# Designing a minibinder for a PTS transporter IIB subunit

The target was the PTS mannose/fructose/sorbose transporter subunit IIB from a Deltaproteobacteria bacterium.

Target sequence: MNIVLVRIDDRFIHGQILESWIPFLRAQSVIVANDTLARDQFQTTIMSMAIPDRILLRIIPVADVLQLMEDRDLDGKRTLVIVSNIEDAYTLYSSGVHFSSLNLGNNRATEGSRQISYSVWIHEKDEEKLKALISKGVEVFLQSVPREHPVDMRSLIPVSGV

Starting binder sequence: QAKANAKAADLTPEQRQELYDLIKALLKEIFKNPDLENADEIEIGGYTFRRASAEEVKDVKGISAKNGILYVEDEDDTYWKLDLSQLQ

Predicted complex (target, then binder):
């Protein structure tokens, strides 16, 4: 598969995805990588009904994304990957699922997190993982929808060796 | 809960297409008509979507269903709900 974007979105499939990101990216497939959601057959069925039939949808555990890199059904497809948190995006990259762009879309507050945009809260451990991804050449940016101006995370968190 | 949830897997292709068309029409109508920012209800194809309260959706994540209610989150983070019993 051709990963055109990895997005942090703890709401998974919703209006920003359906009306803005899928058309903007010209996505042909969507991978939702989340262990809890992948076990919830009812919710995965509901989300599948919301996706256009022309879009190939996979809702799978995070660890299973690597094996999809060789899936013939996804071969050459422009793919949006959605994870619900920064740790899972880092896990994907570290496992060998390499991507060049990471979008911080929706990431809700947790204990000890700080707000860095209207819709994105991060913990100190998240910041360390984002710095590591940036150091590997991943473009990390804040943007809720494509019509908004993206904010490069390097402007908010300094990274050594830029 | 389990009984209501089991029905989603049995939808015919025509029923799935109808539900997809309703969700798409709702999202388009909200996008093109700013006056709907103040509405509590939106009628699409003979179905009534109602604005959901923040308390109602605190555990709801995007497009999902809970207790026989379909929830749809629009681009502006507003949730709309449809009672799935209307699809009979």
């Amino acid at each position: 598969m051709n990963i055109v974007l990895v997005r942090i979105d703890d709401r998974f499939i919703h209006g920003q995805i359906l009306e803005s990101w899928i058309p903007f990216l010209r996505a042909q497939s969507v991978i939702v990588a989340n262990d809890t959601l992948a076990r919830d057959q009812f919710q995965t069925t509901i989300m599948s009904m919301a996706i256009p039939d022309r879009i190939l949808l996979r809702i799978i555990p995070v660890a299973d994304v690597l094996q999809l890199m060789e899936d013939r059904d996804l071969d050459g497809k422009r793919t949006l990957v959605i994870v619900s948190n920064i740790e899972d995006a880092y896990t994907l990259y570290s496992s060998g699922v390499h991507f060049s762009s990471l979008n911080l879309g929706n990431n809700r507050a947790t204990e000890g997190s700080r707000q860095i945009s209207y819709s994105v809260w991060i913990h100190e451990k998240d910041e360390e993982k984002l710095k590591a991804l940036i150091s590997k050449g991943v473009e990390v940016f804040l943007q809720s929808v494509p019509r908004e101006h993206p904010v490069d995370m390097r402007s908010l968190i300094p990274v050594s060796g830029v | 809960q389990a009984k209501a949830n089991a029905k989603a897997a049995d939808l015919t292709p025509e029923q799935r297409q109808e539900l997809y068309d309703l969700i798409k029409a709702l999202l388009k109508e909200i996008f093109k008509n700013p006056d709907l920012e103040n509405a509590d209800e939106i009628e699409i194809g003979g179905y009534t979507f109602r604005r959901a309260s923040a308390e109602e959706v605190k555990d709801v994540k995007g497009i999902s269903a809970k207790n026989g209610i379909l929830y749809v989150e629009d681009e502006d983070d507003t949730y709309w709900k449809l009672d799935l019993s209307q699809l009979q």

All structures and binding outcomes here were predicted by computer, not measured in the lab.

## Round 1: Ala65Val

Ala65, on the binder's third strand, lay against target Phe42 and Ile46 and hydrogen-bonded through its backbone to Gln43. Replacing it with valine was predicted to be detrimental, so the starting design remained the current lead.

Valine kept the hydrophobic contacts, but the bond to Gln43 passed to the backbone of binder Ile63. The branched side chain may have nudged the strand out of place.

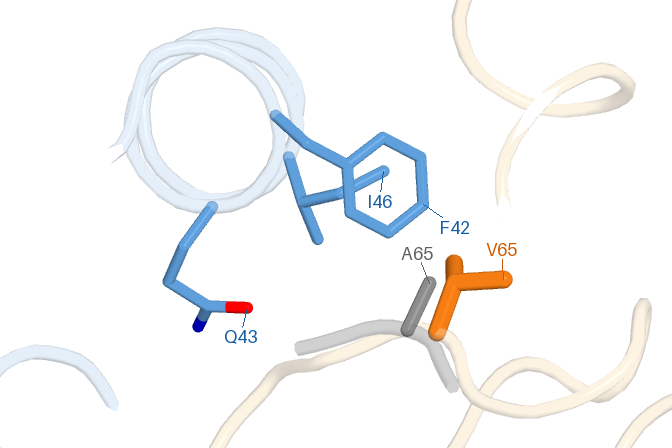
Ala65Val beside target Phe42, Gln43 and Ile46, with the old side chain in gray, the new one in orange and target residues in blue. These views use one predicted model apiece and draw its polar contacts as dashes; some don't hold up in repeat predictions, and the text doesn't count them.

## Round 2: Lys61Pro

Lys61 sat in a binder loop, touching target Phe12. Proline here strengthened predicted binding, and the variant became the current lead.

Proline still touched Phe12, while neighboring Gly62 gained a backbone hydrogen bond with target Arg11. Binder Ile63 traded its contact with target His14 for Ile46. Proline restricts backbone motion, so it probably held the loop in a shape suited to pairing with the target.

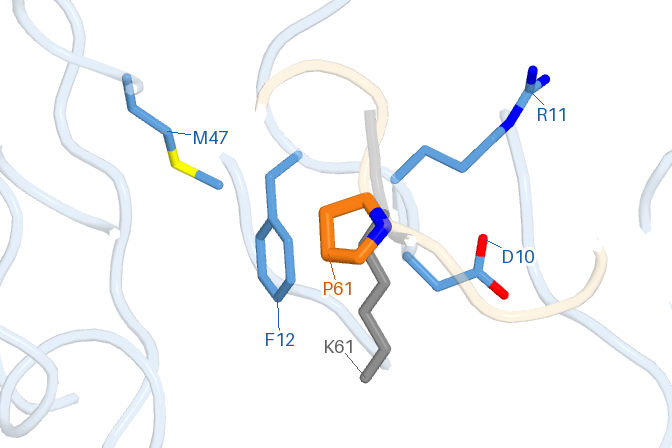
Lys61Pro with target Asp10, Arg11, Phe12 and Met47.

## Round 3: Leu70Val

Leu70, on the binder's fourth strand, only grazed target Ile46. Shortening it to valine made the modelled hold much looser, and leucine stayed.

Valine made no consistent contact with the target, and binder Ile23 lost touch with target Ala50. Such a large penalty suggests that leucine supported the surrounding binder structure.

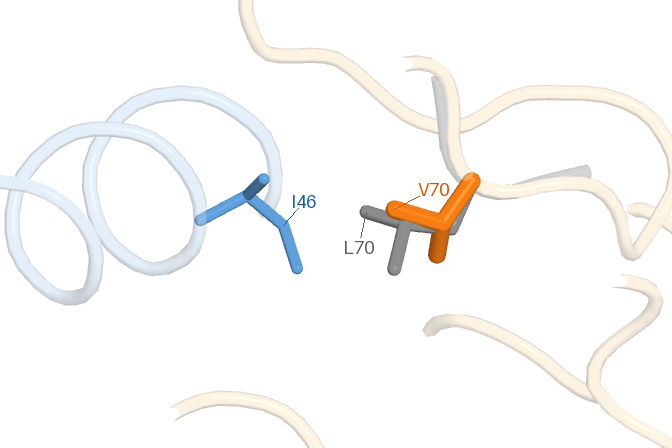
Leu70Val with target Ile46.

## Round 4: Glu73Tyr

Glu73, also on the fourth strand, rested against target Arg11 and His14, formed a salt bridge with Arg11 and shared a backbone hydrogen bond with Gly15. With tyrosine there, the predicted grip was looser than before, and the substitution was dropped.

Tyrosine still touched Arg11 and His14, but both the salt bridge and the backbone bond disappeared as the binder shifted. New hydrogen bonds, from binder Asp76 to target Tyr118 and binder Tyr79 to target Arg11, apparently could not offset these losses and the missing hydrophobic contacts at target Leu18, Ile46 and Ala50.

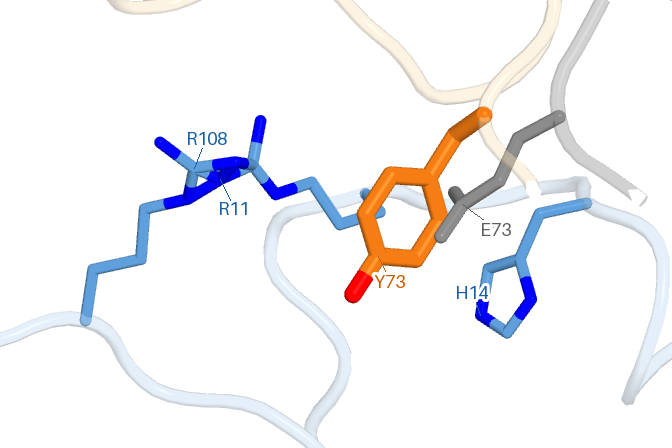
Glu73Tyr with target Arg11, His14 and Arg108.

## Round 5: Ala65Leu

Leucine next replaced the alanine that met target Phe42, Gln43 and Ile46. The prediction was a poorer binder than the current lead, so alanine was retained.

Like valine, leucine touched Phe42 and Ile46 but lost the backbone bond to Gln43. Extra bulk seemed to prevent a close approach to this target helix.

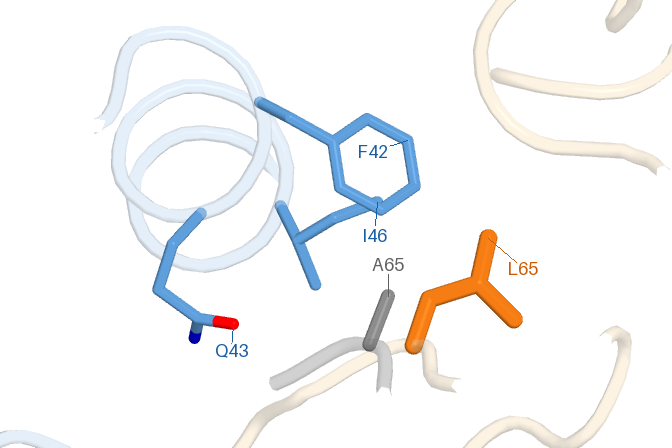
Ala65Leu with target Phe42, Gln43 and Ile46.

## Round 6: Pro61Glu

The binder's Pro61, which leaned on target Phe12, was changed to glutamate. This variant was expected to come out far behind the current lead and was discarded.

No reliable binding arrangement emerged. Lost rigidity seems an incomplete explanation, since flexible lysine had been tolerated here. The negative charge may have been unwelcome near target Asp10.

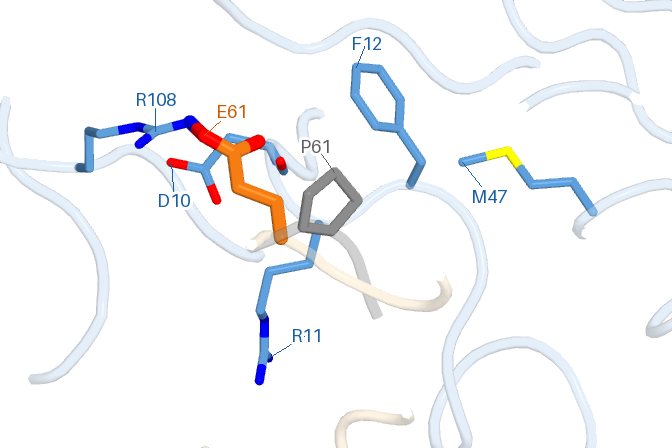
Pro61Glu with target Asp10, Arg11, Phe12, Met47 and Arg108.

## Round 7: Ala65Ser

Serine added a hydroxyl to binder position 65, where alanine faced target Phe42 and Ile46 and bonded to Gln43. The computed verdict was strongly detrimental, leaving the current lead unchanged.

The binder could not be placed with confidence. Burying a polar group against hydrophobic residues is costly, which may explain why serine fared worse than valine or leucine. The position appeared to need something both small and nonpolar.

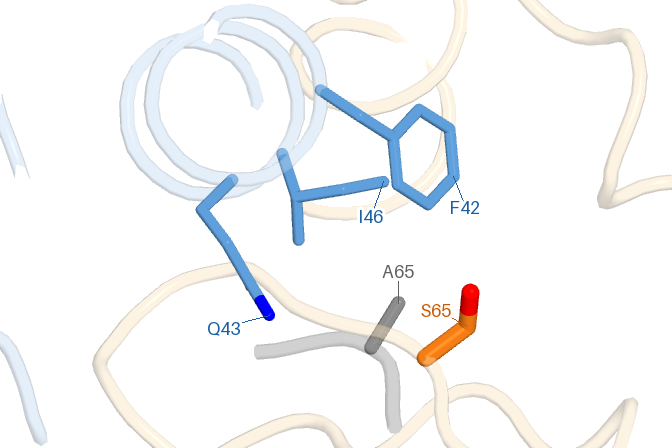
Ala65Ser, laid onto the earlier design's pose, with target Phe42, Gln43 and Ile46.

## Round 8: Pro61Asp

Aspartate took the place of the binder proline beside target Phe12. It greatly weakened predicted binding, and proline stayed.

As with glutamate, the docking was uncertain. Acids of both lengths had now fared badly, consistent with a site that disfavors negative charge, though the contacts could not establish why.

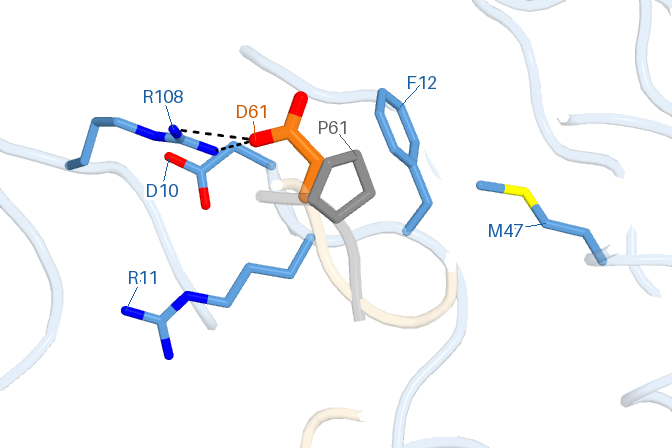
Pro61Asp with target Asp10, Arg11, Phe12, Met47 and Arg108.

## Round 9: Ile63Met

Ile63, on the binder's third strand, paired its backbone with target Ile13 and nestled among Ile13, Ile46, Met47 and Ala50. Swapping it for methionine left the modelled hold far looser, so the substitution was set aside.

There was no dependable complex to inspect. Methionine is also hydrophobic, but longer and more flexible. Isoleucine's branched shape probably suited both the strand and the pocket better.

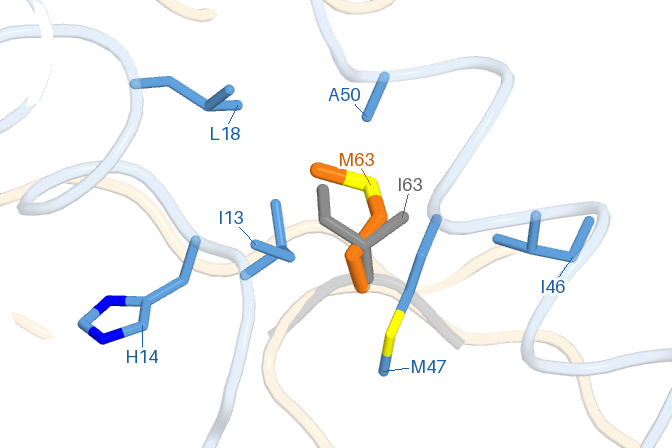
Ile63Met with target Ile13, His14, Leu18, Ile46, Met47 and Ala50.

## Round 10: Leu84Tyr

Leu84, in a loop near the binder's C-terminus, brushed target Phe42. The tyrosine variant had a looser predicted grip and was not carried forward.

The aromatic ring made equally slight contact with Phe42, while binder Ile63 regained its contact with target His14. These changes did not explain the decline.

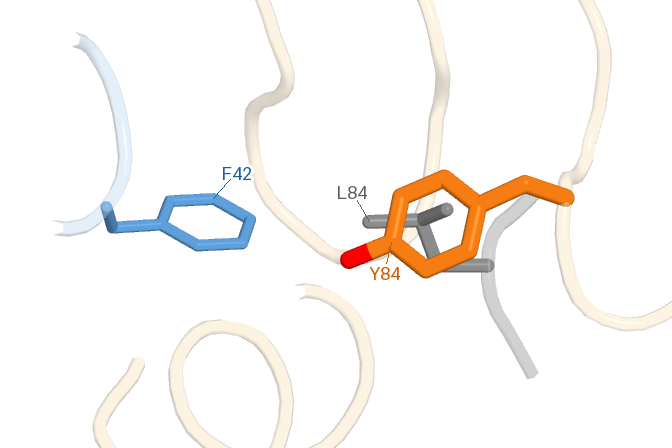
Leu84Tyr with target Phe42.

## Round 11: Gly62Ala

Alanine added a methyl group at Gly62, the binder loop residue whose backbone hydrogen-bonded with target Arg11. The variant was predicted to be a much poorer binder than the current lead, and glycine was kept.

Its position on the target was unresolved. Glycine can adopt backbone angles that strain other residues, and the loop may have needed that freedom, or simply lacked room for a side chain.

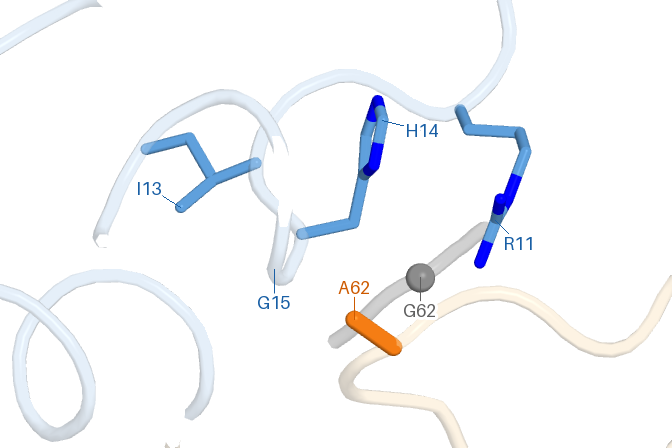
Gly62Ala with target Arg11, Ile13, His14 and Gly15.

## Round 12: Lys24His

Lys24, on the binder's second helix, hydrogen-bonded to the backbone of target Met49 and Ile51. With histidine instead, the design was expected to come out far ahead, and it became the current lead.

Histidine bonded to the backbone of target Ala50 and settled against Leu18, while binder Tyr20 lost a contact with target Met49. The compact ring probably suited this spot because it combined a hydrogen bond with hydrophobic contact, and had less flexibility to give up than lysine.

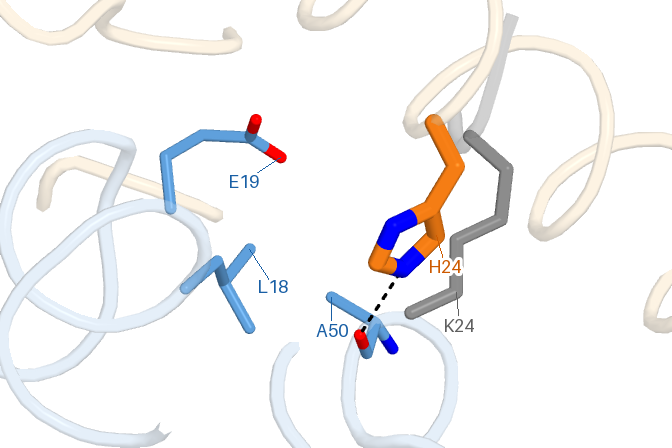
Lys24His, with the old binder laid onto the new pose, beside target Leu18, Glu19 and Ala50.

## Round 13: Tyr20Lys

One turn earlier on that helix, Tyr20 covered target Ala50, Ile51 and Pro52. Lysine here was computed to be detrimental, so tyrosine remained.

Lysine touched target Met49 and formed a salt bridge with Asp53, and binder Lys28 gained one with target Glu19. However, the ring's contacts vanished, and binder His24 left target Leu18 for Pro52. Exposed charge pairs were probably worth less than the packing they replaced.

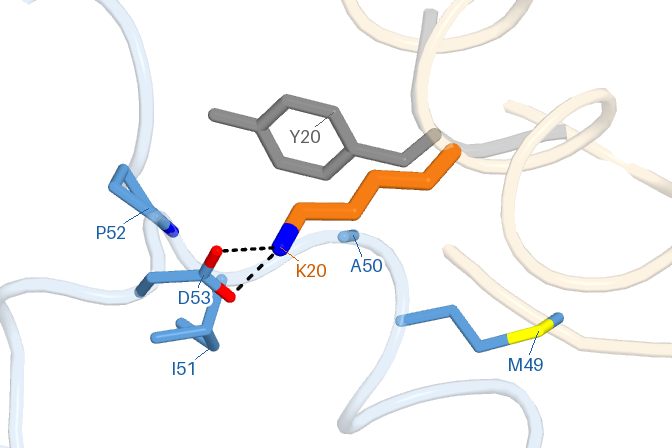
Tyr20Lys with target Met49, Ala50, Ile51, Pro52 and Asp53.

## Round 14: Glu73Asp

Aspartate shortened the binder glutamate that engaged target Arg11, His14 and Gly15. The substitution weakened predicted binding and was not adopted.

The salt bridge and backbone bond survived, and a hydrogen bond to His14 appeared, but the side chain no longer lay along Arg11. Together with the tyrosine result, this suggested that both glutamate's charge and its length mattered.

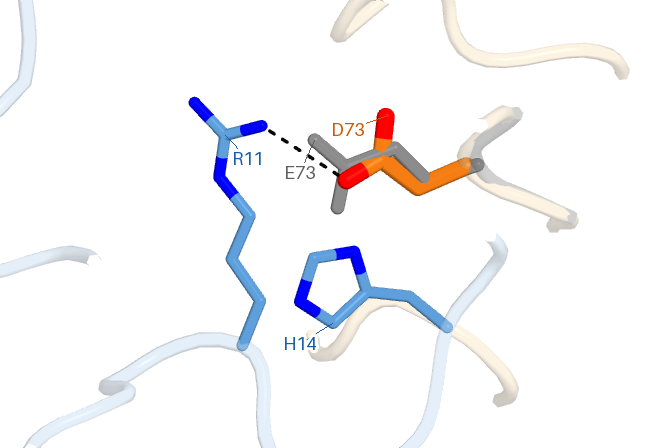
Glu73Asp with target Arg11 and His14.

## Round 15: Glu75Lys

Glu75, in a binder loop, touched target Gly15, Gln16 and Val145. It also formed a salt bridge with Arg147, a hydrogen bond with Ser20 and a backbone bond to Gln16. Reversing its charge with lysine loosened the modelled hold, and the current lead stood.

Of those interactions, only the backbone bond remained, though binder Tyr79 gained a contact with target Arg11. Lysine could not accept glutamate's hydrogen bonds and was probably repelled by Arg147.

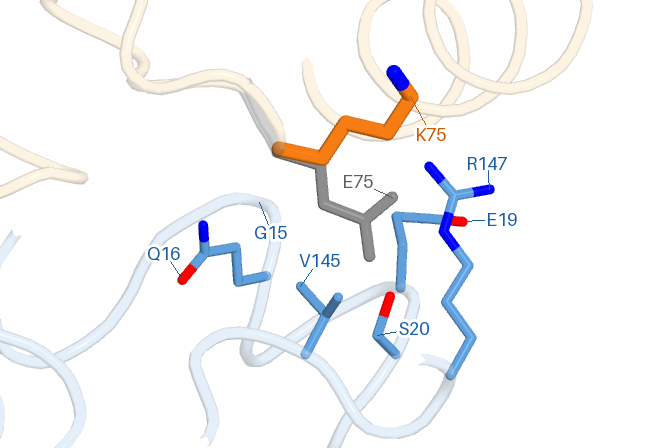
Glu75Lys with target Gly15, Gln16, Glu19, Ser20, Val145 and Arg147.

## The final design

The best design carried Lys61Pro and Lys24His. It was predicted to bind far better than the starting design, with a confidently modelled interface.

Final binder sequence: QAKANAKAADLTPEQRQELYDLIHALLKEIFKNPDLENADEIEIGGYTFRRASAEEVKDVPGISAKNGILYVEDEDDTYWKLDLSQLQ

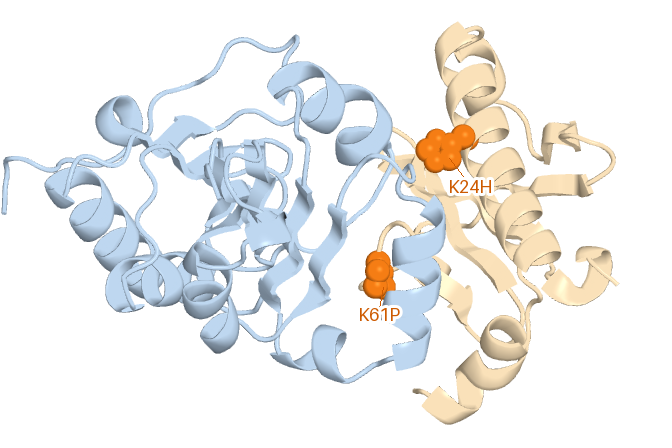
The final complex, with the target in pale blue, the binder in pale orange and the side chains that differ from the start as orange spheres.

## What this target wants from a binder

The predictions favored a closely fitted loop and strand against target Arg11, Phe12 and Ile13. That meant a rigid proline at binder position 61, glycine at 62 and a branched isoleucine at 63. Small, nonpolar Ala65 suited target Phe42 and Ile46, with binder Leu70 probably providing support.

On the binder's second helix, rings were favored: Tyr20 over target Ala50 to Pro52, and His24 touching target Leu18 while bonding to the Ala50 backbone. Glutamates at binder positions 73 and 75 complemented target Arg11 and Arg147, respectively.

The predictions argued against acids at binder position 61, a side chain at 62, methionine at 63, and bulk or polarity at 65. They also disfavored shortening Leu70 or Glu73, putting tyrosine at 84, removing either glutamate's negative charge, and trading Tyr20's packing for a salt bridge.